# Reading a nanobody interface on an Exiguobacterium AAA family ATPase

The surface covered by this nanobody combined β-strands, bearing aromatic and small polar side chains, with neighbouring loops whose backbone was open to hydrogen bonding. It belonged to an AAA family ATPase from Exiguobacterium, of which the sequence here may be one domain.

Target: MIIQKVAAGETVTFSLRNGVLRFEDQVEIDLAARQGDVDRTIDVCLDNSLETMREGLGAWYVATIIVPARQQEYVETDEGGEVVDLPLDMKKVVLNLWPLPQVYLERKQAAQEVEQPETQNEVVEVAE

Starting nanobody: DVQLVESGGGLVQPGGSLRLSCAASGFTISSYNMGWFRQAPGKEREFIGGIQAIFGTIYYAVSVKGRFTISRDNSKNTLYLQMNSLRPEDTAVYYCAAVGRNFGLVEEGMDYWGQGTLVTVSS

Numbering runs sequentially along each chain, not by an antibody scheme. The binder made contact mainly through its CDR2 and CDR3 loops, and each step was built on, and compared with, the best design so far. All structures and outcomes were computed predictions, not laboratory measurements.

## 1. Methionine in place of Thr57

The binder's Thr57, in CDR2, rested against target Thr41. My guess from the prediction was that methionine weakened binding, so threonine stayed. The variant could not be placed reliably, but a long side chain may have fitted poorly against that strand.

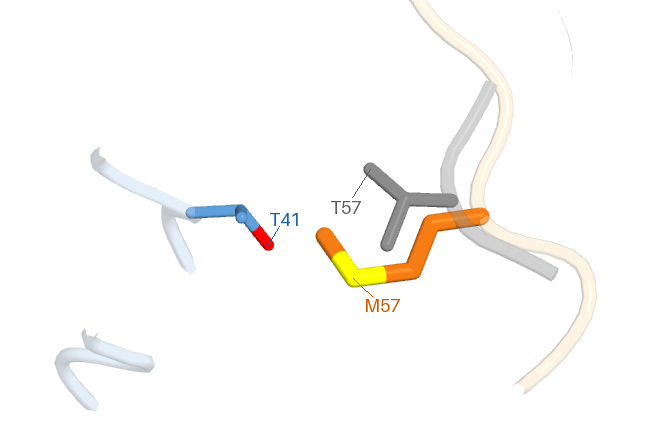
Methionine (orange) in place of Thr57 (gray), overlaid on the earlier pose beside target Thr41 (blue). Each close-up shows one of several predicted models, with close polar atoms joined by dashes; the description keeps to bonds found in a majority of the models.

## 2. Serine in place of Gly100, aspartate in place of Glu108

In the binder's CDR3, Gly100 had no steady partner, while Glu108 hydrogen-bonded to target Asn48. Predicted binding went down, and the pair was dropped. No dependable structure emerged to show which replacement was responsible.

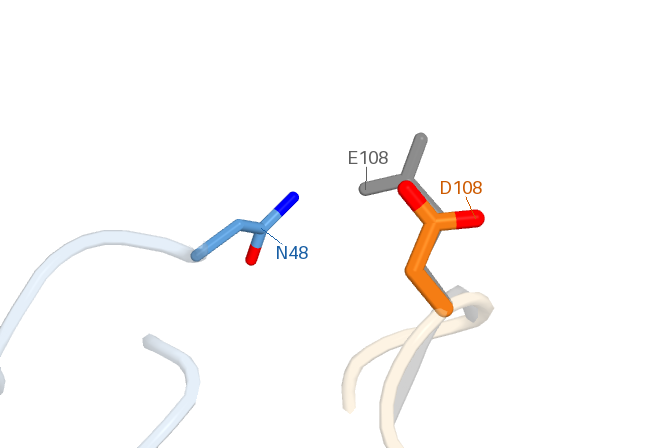
Aspartate in place of Glu108, overlaid on the earlier pose near target Asn48.

## 3. Glutamine in place of Glu108

This replacement removed the charge from the binder residue bonded to target Asn48 while preserving its length. It was classed as neutral for predicted affinity, and glutamate stayed. Glutamine only grazed Asn48, suggesting that the hydrogen bond contributed little.

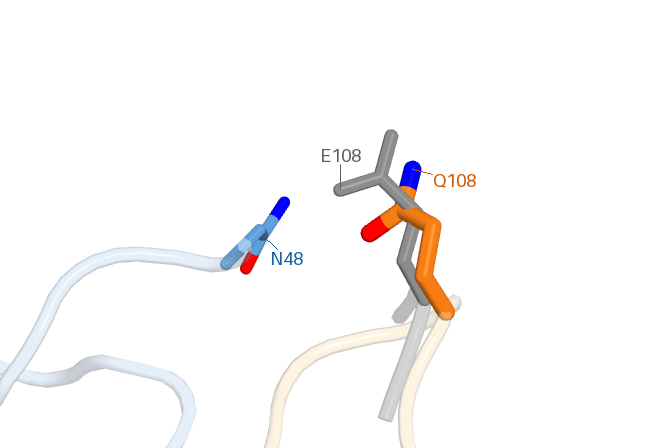
Glutamine in place of Glu108, beside target Asn48.

## 4. Valine in place of Ile54

The binder's Ile54, in CDR2, brushed target Val6 and Trp98. Once valine was introduced, the binder was predicted to hold far more tightly, and this became the best design so far. Valine settled against Trp98, perhaps because losing one carbon let a branched side chain sit more snugly on the ring.

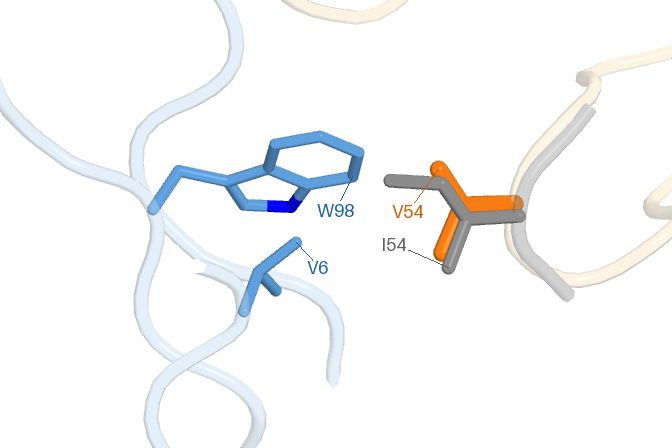
Valine in place of Ile54, with target Val6 and Trp98.

## 5. Tryptophan in place of Val54

The binder's Val54 lay against target Trp98. In silico, tryptophan lowered affinity sharply, so valine remained. No reliable arrangement was found, but the preference for valine over both isoleucine and tryptophan suggested limited room.

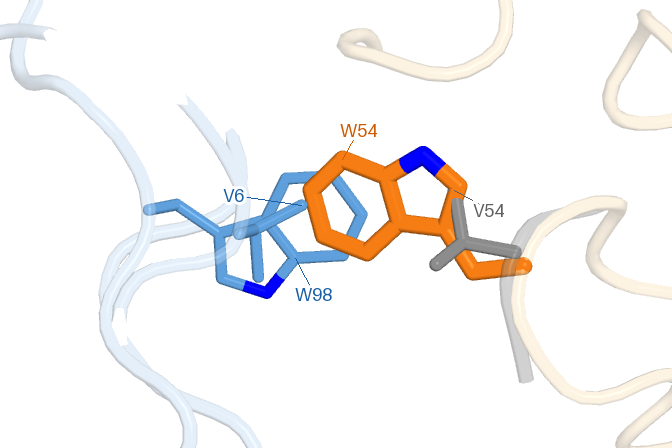
Tryptophan in place of Val54, overlaid on the earlier pose with target Val6 and Trp98.

## 6. Alanine in place of Gly104

The backbone of binder Gly104, in CDR3, hydrogen-bonded to the backbone of target Gly58 and Ala59. My reading of the prediction was that alanine weakened binding greatly, and glycine stayed. The complex became uncertain. Even a methyl group may have obstructed so close an approach, or disfavoured a backbone shape that glycine allows.

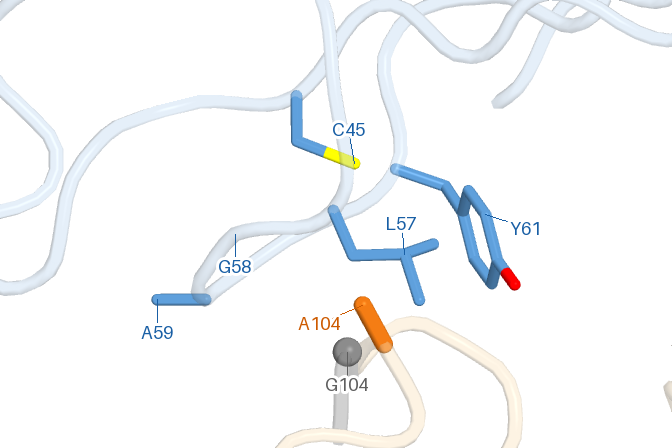
Alanine in place of Gly104, among target Cys45, Leu57, Gly58, Ala59 and Tyr61.

## 7. Phenylalanine in place of Gln52, leucine in place of Val106

Binder Gln52, in CDR2, contacted target Tyr61, and binder Val106, in CDR3, covered target Gly58 and Ala59. Modelled binding fell steeply, and neither replacement was kept. Both added bulk, so crowding was plausible, though there was no trustworthy structure to locate it.

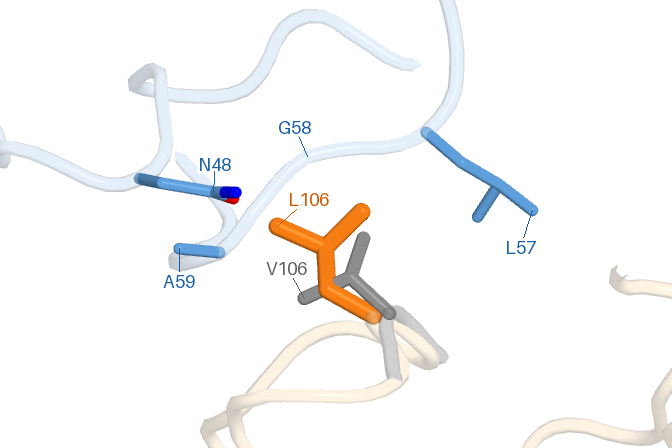
Leucine in place of Val106, overlaid on the earlier pose with target Asn48, Leu57, Gly58 and Ala59.

## 8. Isoleucine in place of Phe55

The binder's Phe55, in CDR2, spanned target Val6, Thr64, Asn96 and Trp98. Isoleucine was classed as enhancing predicted affinity and was carried forward. It kept those partners except Val6, so the contacts alone did not explain the gain. Its compact shape may have suited the strands better.

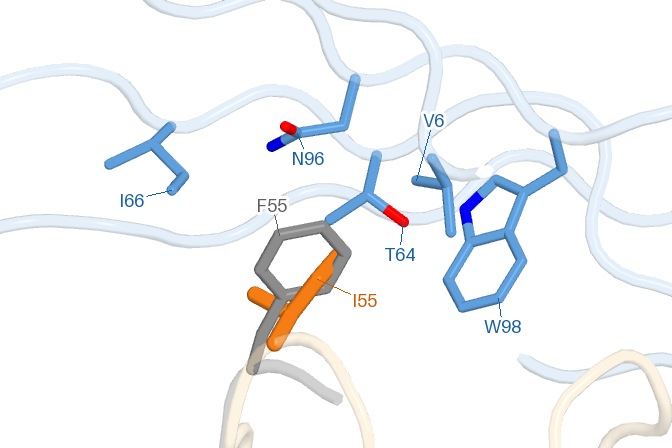
Isoleucine in place of Phe55, with target Val6, Thr64, Ile66, Asn96 and Trp98.

## 9. Asparagine in place of Gln52, phenylalanine in place of Ile55

Binder Gln52 leaned on target Tyr61 and Trp98, and binder Ile55 on target Thr64, Asn96 and Trp98. Once both were replaced, the binder was expected to hold more loosely, and the pair was set aside. Asparagine traded packing for a hydrogen bond to Tyr61, while phenylalanine kept isoleucine's partners. Reversing step 8 could by itself have explained the loss.

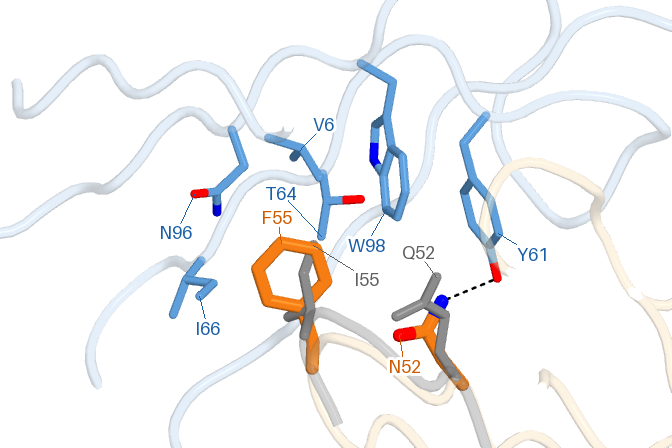
Asparagine in place of Gln52 and phenylalanine in place of Ile55, with target Val6, Tyr61, Thr64, Ile66, Asn96 and Trp98.

## 10. Asparagine in place of Gln52, aspartate in place of Gly56

In the binder's CDR2, Gln52 touched target Tyr61 and Trp98, whereas Gly56 had no lasting contact. In silico, the pair lowered affinity and was not kept. Asparagine touched and hydrogen-bonded to Tyr61 but left Trp98, aspartate found no partner, and binder Arg101 gained a backbone hydrogen bond to Trp98. Lost packing or lost glycine flexibility may have outweighed the new bonds.

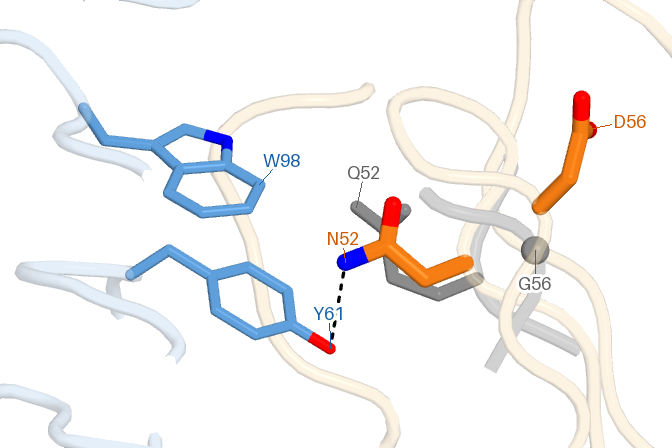
Asparagine in place of Gln52 and aspartate in place of Gly56, with target Tyr61 and Trp98.

## 11. Glutamine in place of Asn33

The binder's Asn33, in CDR1, only skimmed target Tyr61. My guess from the model was that glutamine weakened binding severely, so asparagine stayed. No convincing placement resulted, and so slight an original contact did not explain so large a loss.

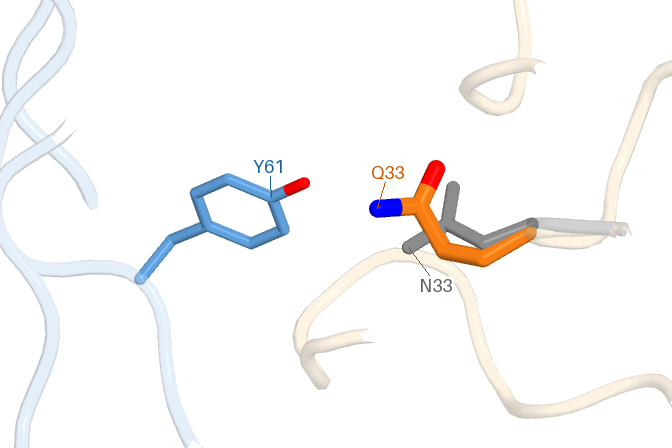
Glutamine in place of Asn33, overlaid on the earlier pose near target Tyr61.

## 12. Asparagine in place of both Gln52 and Val106

Binder Gln52 met target Tyr61 and Trp98, and binder Val106 met target Gly58 and Ala59. Predicted binding dropped a long way, and both original residues stayed.

Binder Asn52 hydrogen-bonded to Tyr61 and touched Trp98. Binder Asn106 lay on target Leu57 and Gly58 and hydrogen-bonded to target Asn48, which binder Glu108 now also touched. However, binder Tyr59 lost its contact with Leu57 and its bond to Tyr61, and binder Gly104 lost its backbone bond to Gly58. The new polar contacts apparently came at the expense of more useful ones.

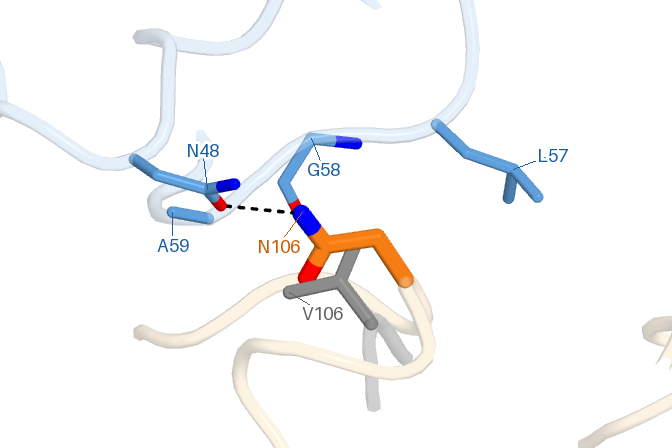
Asparagine in place of Val106, with target Asn48, Leu57, Gly58 and Ala59.

## 13. Leucine in place of Gly104

Binder Gly104 paired with the backbone of target Gly58 and Ala59. Leucine was classed as strongly reducing predicted affinity and was discarded. Like alanine, it gave no dependable complex, suggesting that this position had little tolerance for a side chain.

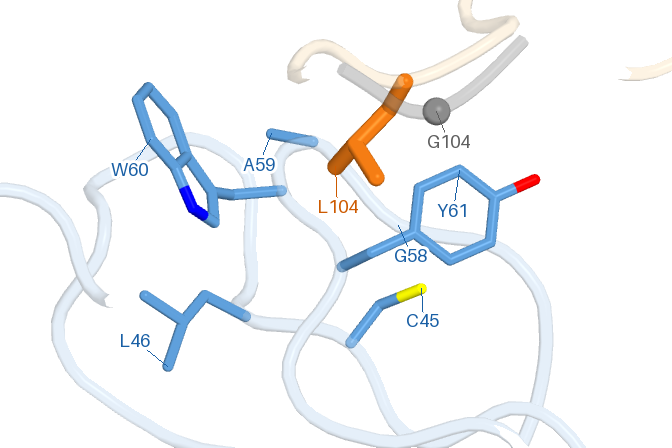
Leucine in place of Gly104, overlaid on the earlier pose with target Cys45, Leu46, Gly58, Ala59, Trp60 and Tyr61.

## 14. Aspartate in place of Leu105

The binder's Leu105, in CDR3, lightly touched target Leu57 and Gly58. Once aspartate was introduced, the modelled binder held far more loosely, so leucine remained. Aspartate made no steady contact, and the nanobody sat differently on the target. Leucine may have supported the loop's shape in a way that a charged residue could not.

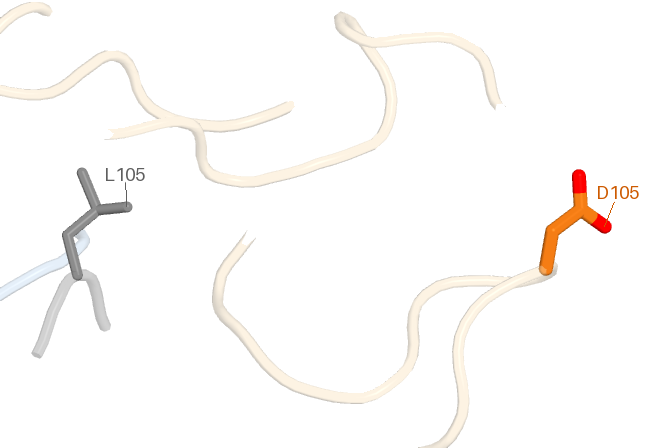
Aspartate in place of Leu105, with the old binder overlaid on the new pose and no target residue close enough to draw.

## 15. Tryptophan in place of Arg101, valine in place of Asn102

In the binder's CDR3, Arg101 grazed target Tyr61 and Trp98, while Asn102 rested on target Trp60 and shared a backbone hydrogen bond with Tyr61. In silico, the pair lowered affinity greatly and was dropped. Without a reliable structure, tryptophan's bulk and valine's branching near the backbone both remained possible causes.

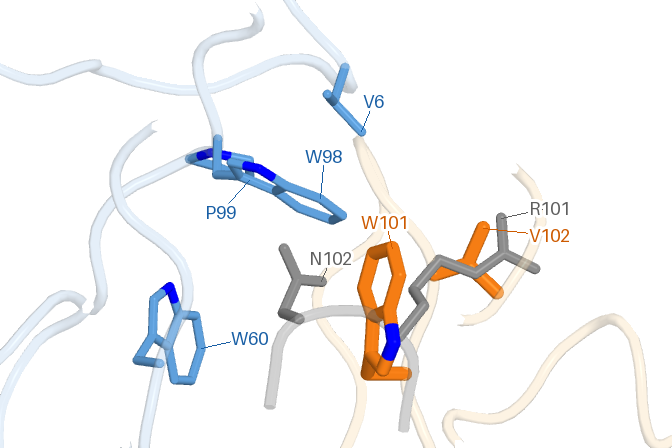
Tryptophan in place of Arg101 and valine in place of Asn102, overlaid on the earlier pose with target Val6, Trp60, Trp98 and Pro99.

## 16. Histidine in place of Thr57

Binder Thr57 sat against target Thr41. My reading of the prediction was that histidine weakened binding, and threonine stayed. Histidine still reached Thr41, so the contacts offered no explanation, although this result and methionine's both pointed toward a small residue.

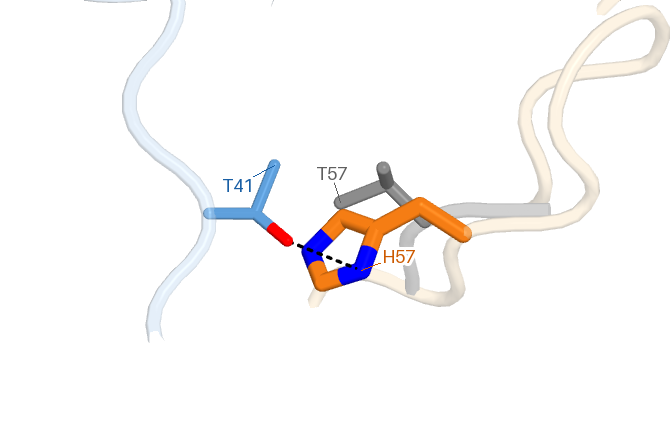
Histidine in place of Thr57, beside target Thr41.

## 17. Phenylalanine in place of Asn102, valine in place of Gly109

Binder Asn102 touched target Trp60 and bonded to the backbone of target Tyr61, while binder Gly109, also in CDR3, had no regular partner. Predicted binding went up, and both replacements were carried forward.

Phenylalanine kept asparagine's contacts and extended to target Ala7, Trp98 and Pro99, and valine reached target Ala59. Both probably buried more nonpolar surface, but their contributions were not separated.

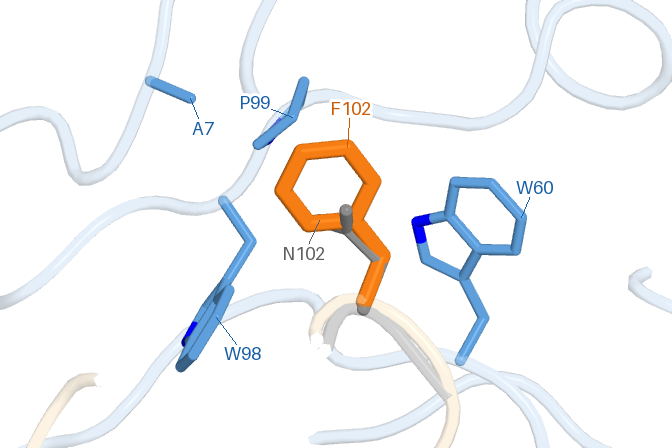
Phenylalanine in place of Asn102, with target Ala7, Trp60, Trp98 and Pro99.

## 18. Leucine in place of Phe102

The binder's Phe102 lay among target Ala7, Trp60, Trp98 and Pro99. Leucine was classed as greatly reducing predicted affinity, so phenylalanine stayed. Leucine retained Trp60, Pro99 and the backbone bond to target Tyr61, but lost Ala7 and Trp98 as the binder shifted. Spanning this patch seemed to require the ring's reach and flatness as well as hydrophobicity.

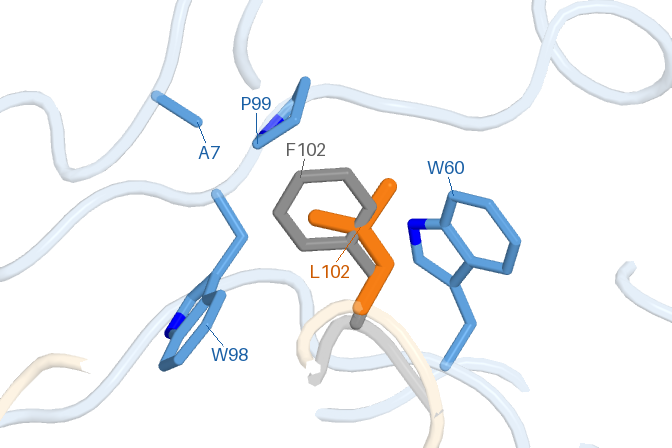
Leucine in place of Phe102, with target Ala7, Trp60, Trp98 and Pro99.

## What this target wants from a binder

The best design overall came from step 17 and carried Val54, Ile55, Phe102 and Val109. Its interface was modelled with confidence, and its predicted binding was far better than that of the starting nanobody.

Final nanobody: DVQLVESGGGLVQPGGSLRLSCAASGFTISSYNMGWFRQAPGKEREFIGGIQAVIGTIYYAVSVKGRFTISRDNSKNTLYLQMNSLRPEDTAVYYCAAVGRFFGLVEEVMDYWGQGTLVTVSS

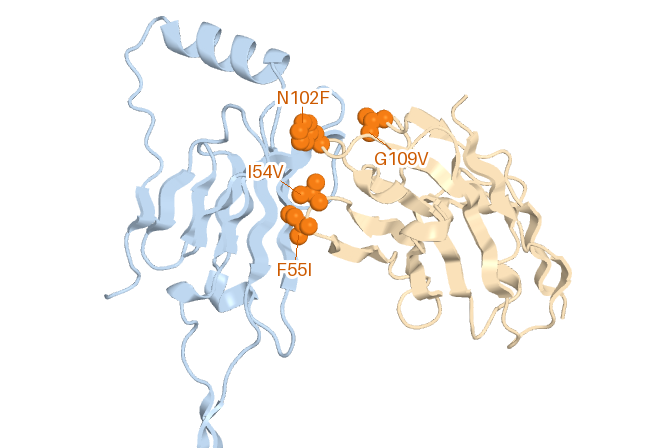
The final complex, with the target pale blue, the binder pale orange and side chains that differ from the start as orange spheres.

In CDR2, the predictions favoured compact, branched hydrophobic residues at binder positions 54 and 55, against target Trp98, and a small threonine at 57, against target Thr41. Binder Gln52 bridged target Tyr61 and Trp98, though it was never replaced alone. Binder Tyr59, hydrogen-bonded to target Asp43 and Tyr61, and the binder's framework Phe47, on target Leu57, went untested.

In CDR3, they favoured an aromatic ring at binder position 102, reaching target Trp60 and Trp98, and glycine at 104 for backbone pairing. Binder Phe103 also covered Trp60, while binder Val106 and Val109 lay over target Gly58 and Ala59. The charge at binder position 108 appeared dispensable.

The predictions argued against added bulk at binder positions 33, 54 and 57, a side chain at 104, aspartate at 105, and new hydrogen bonds gained at the cost of existing packing or backbone pairing.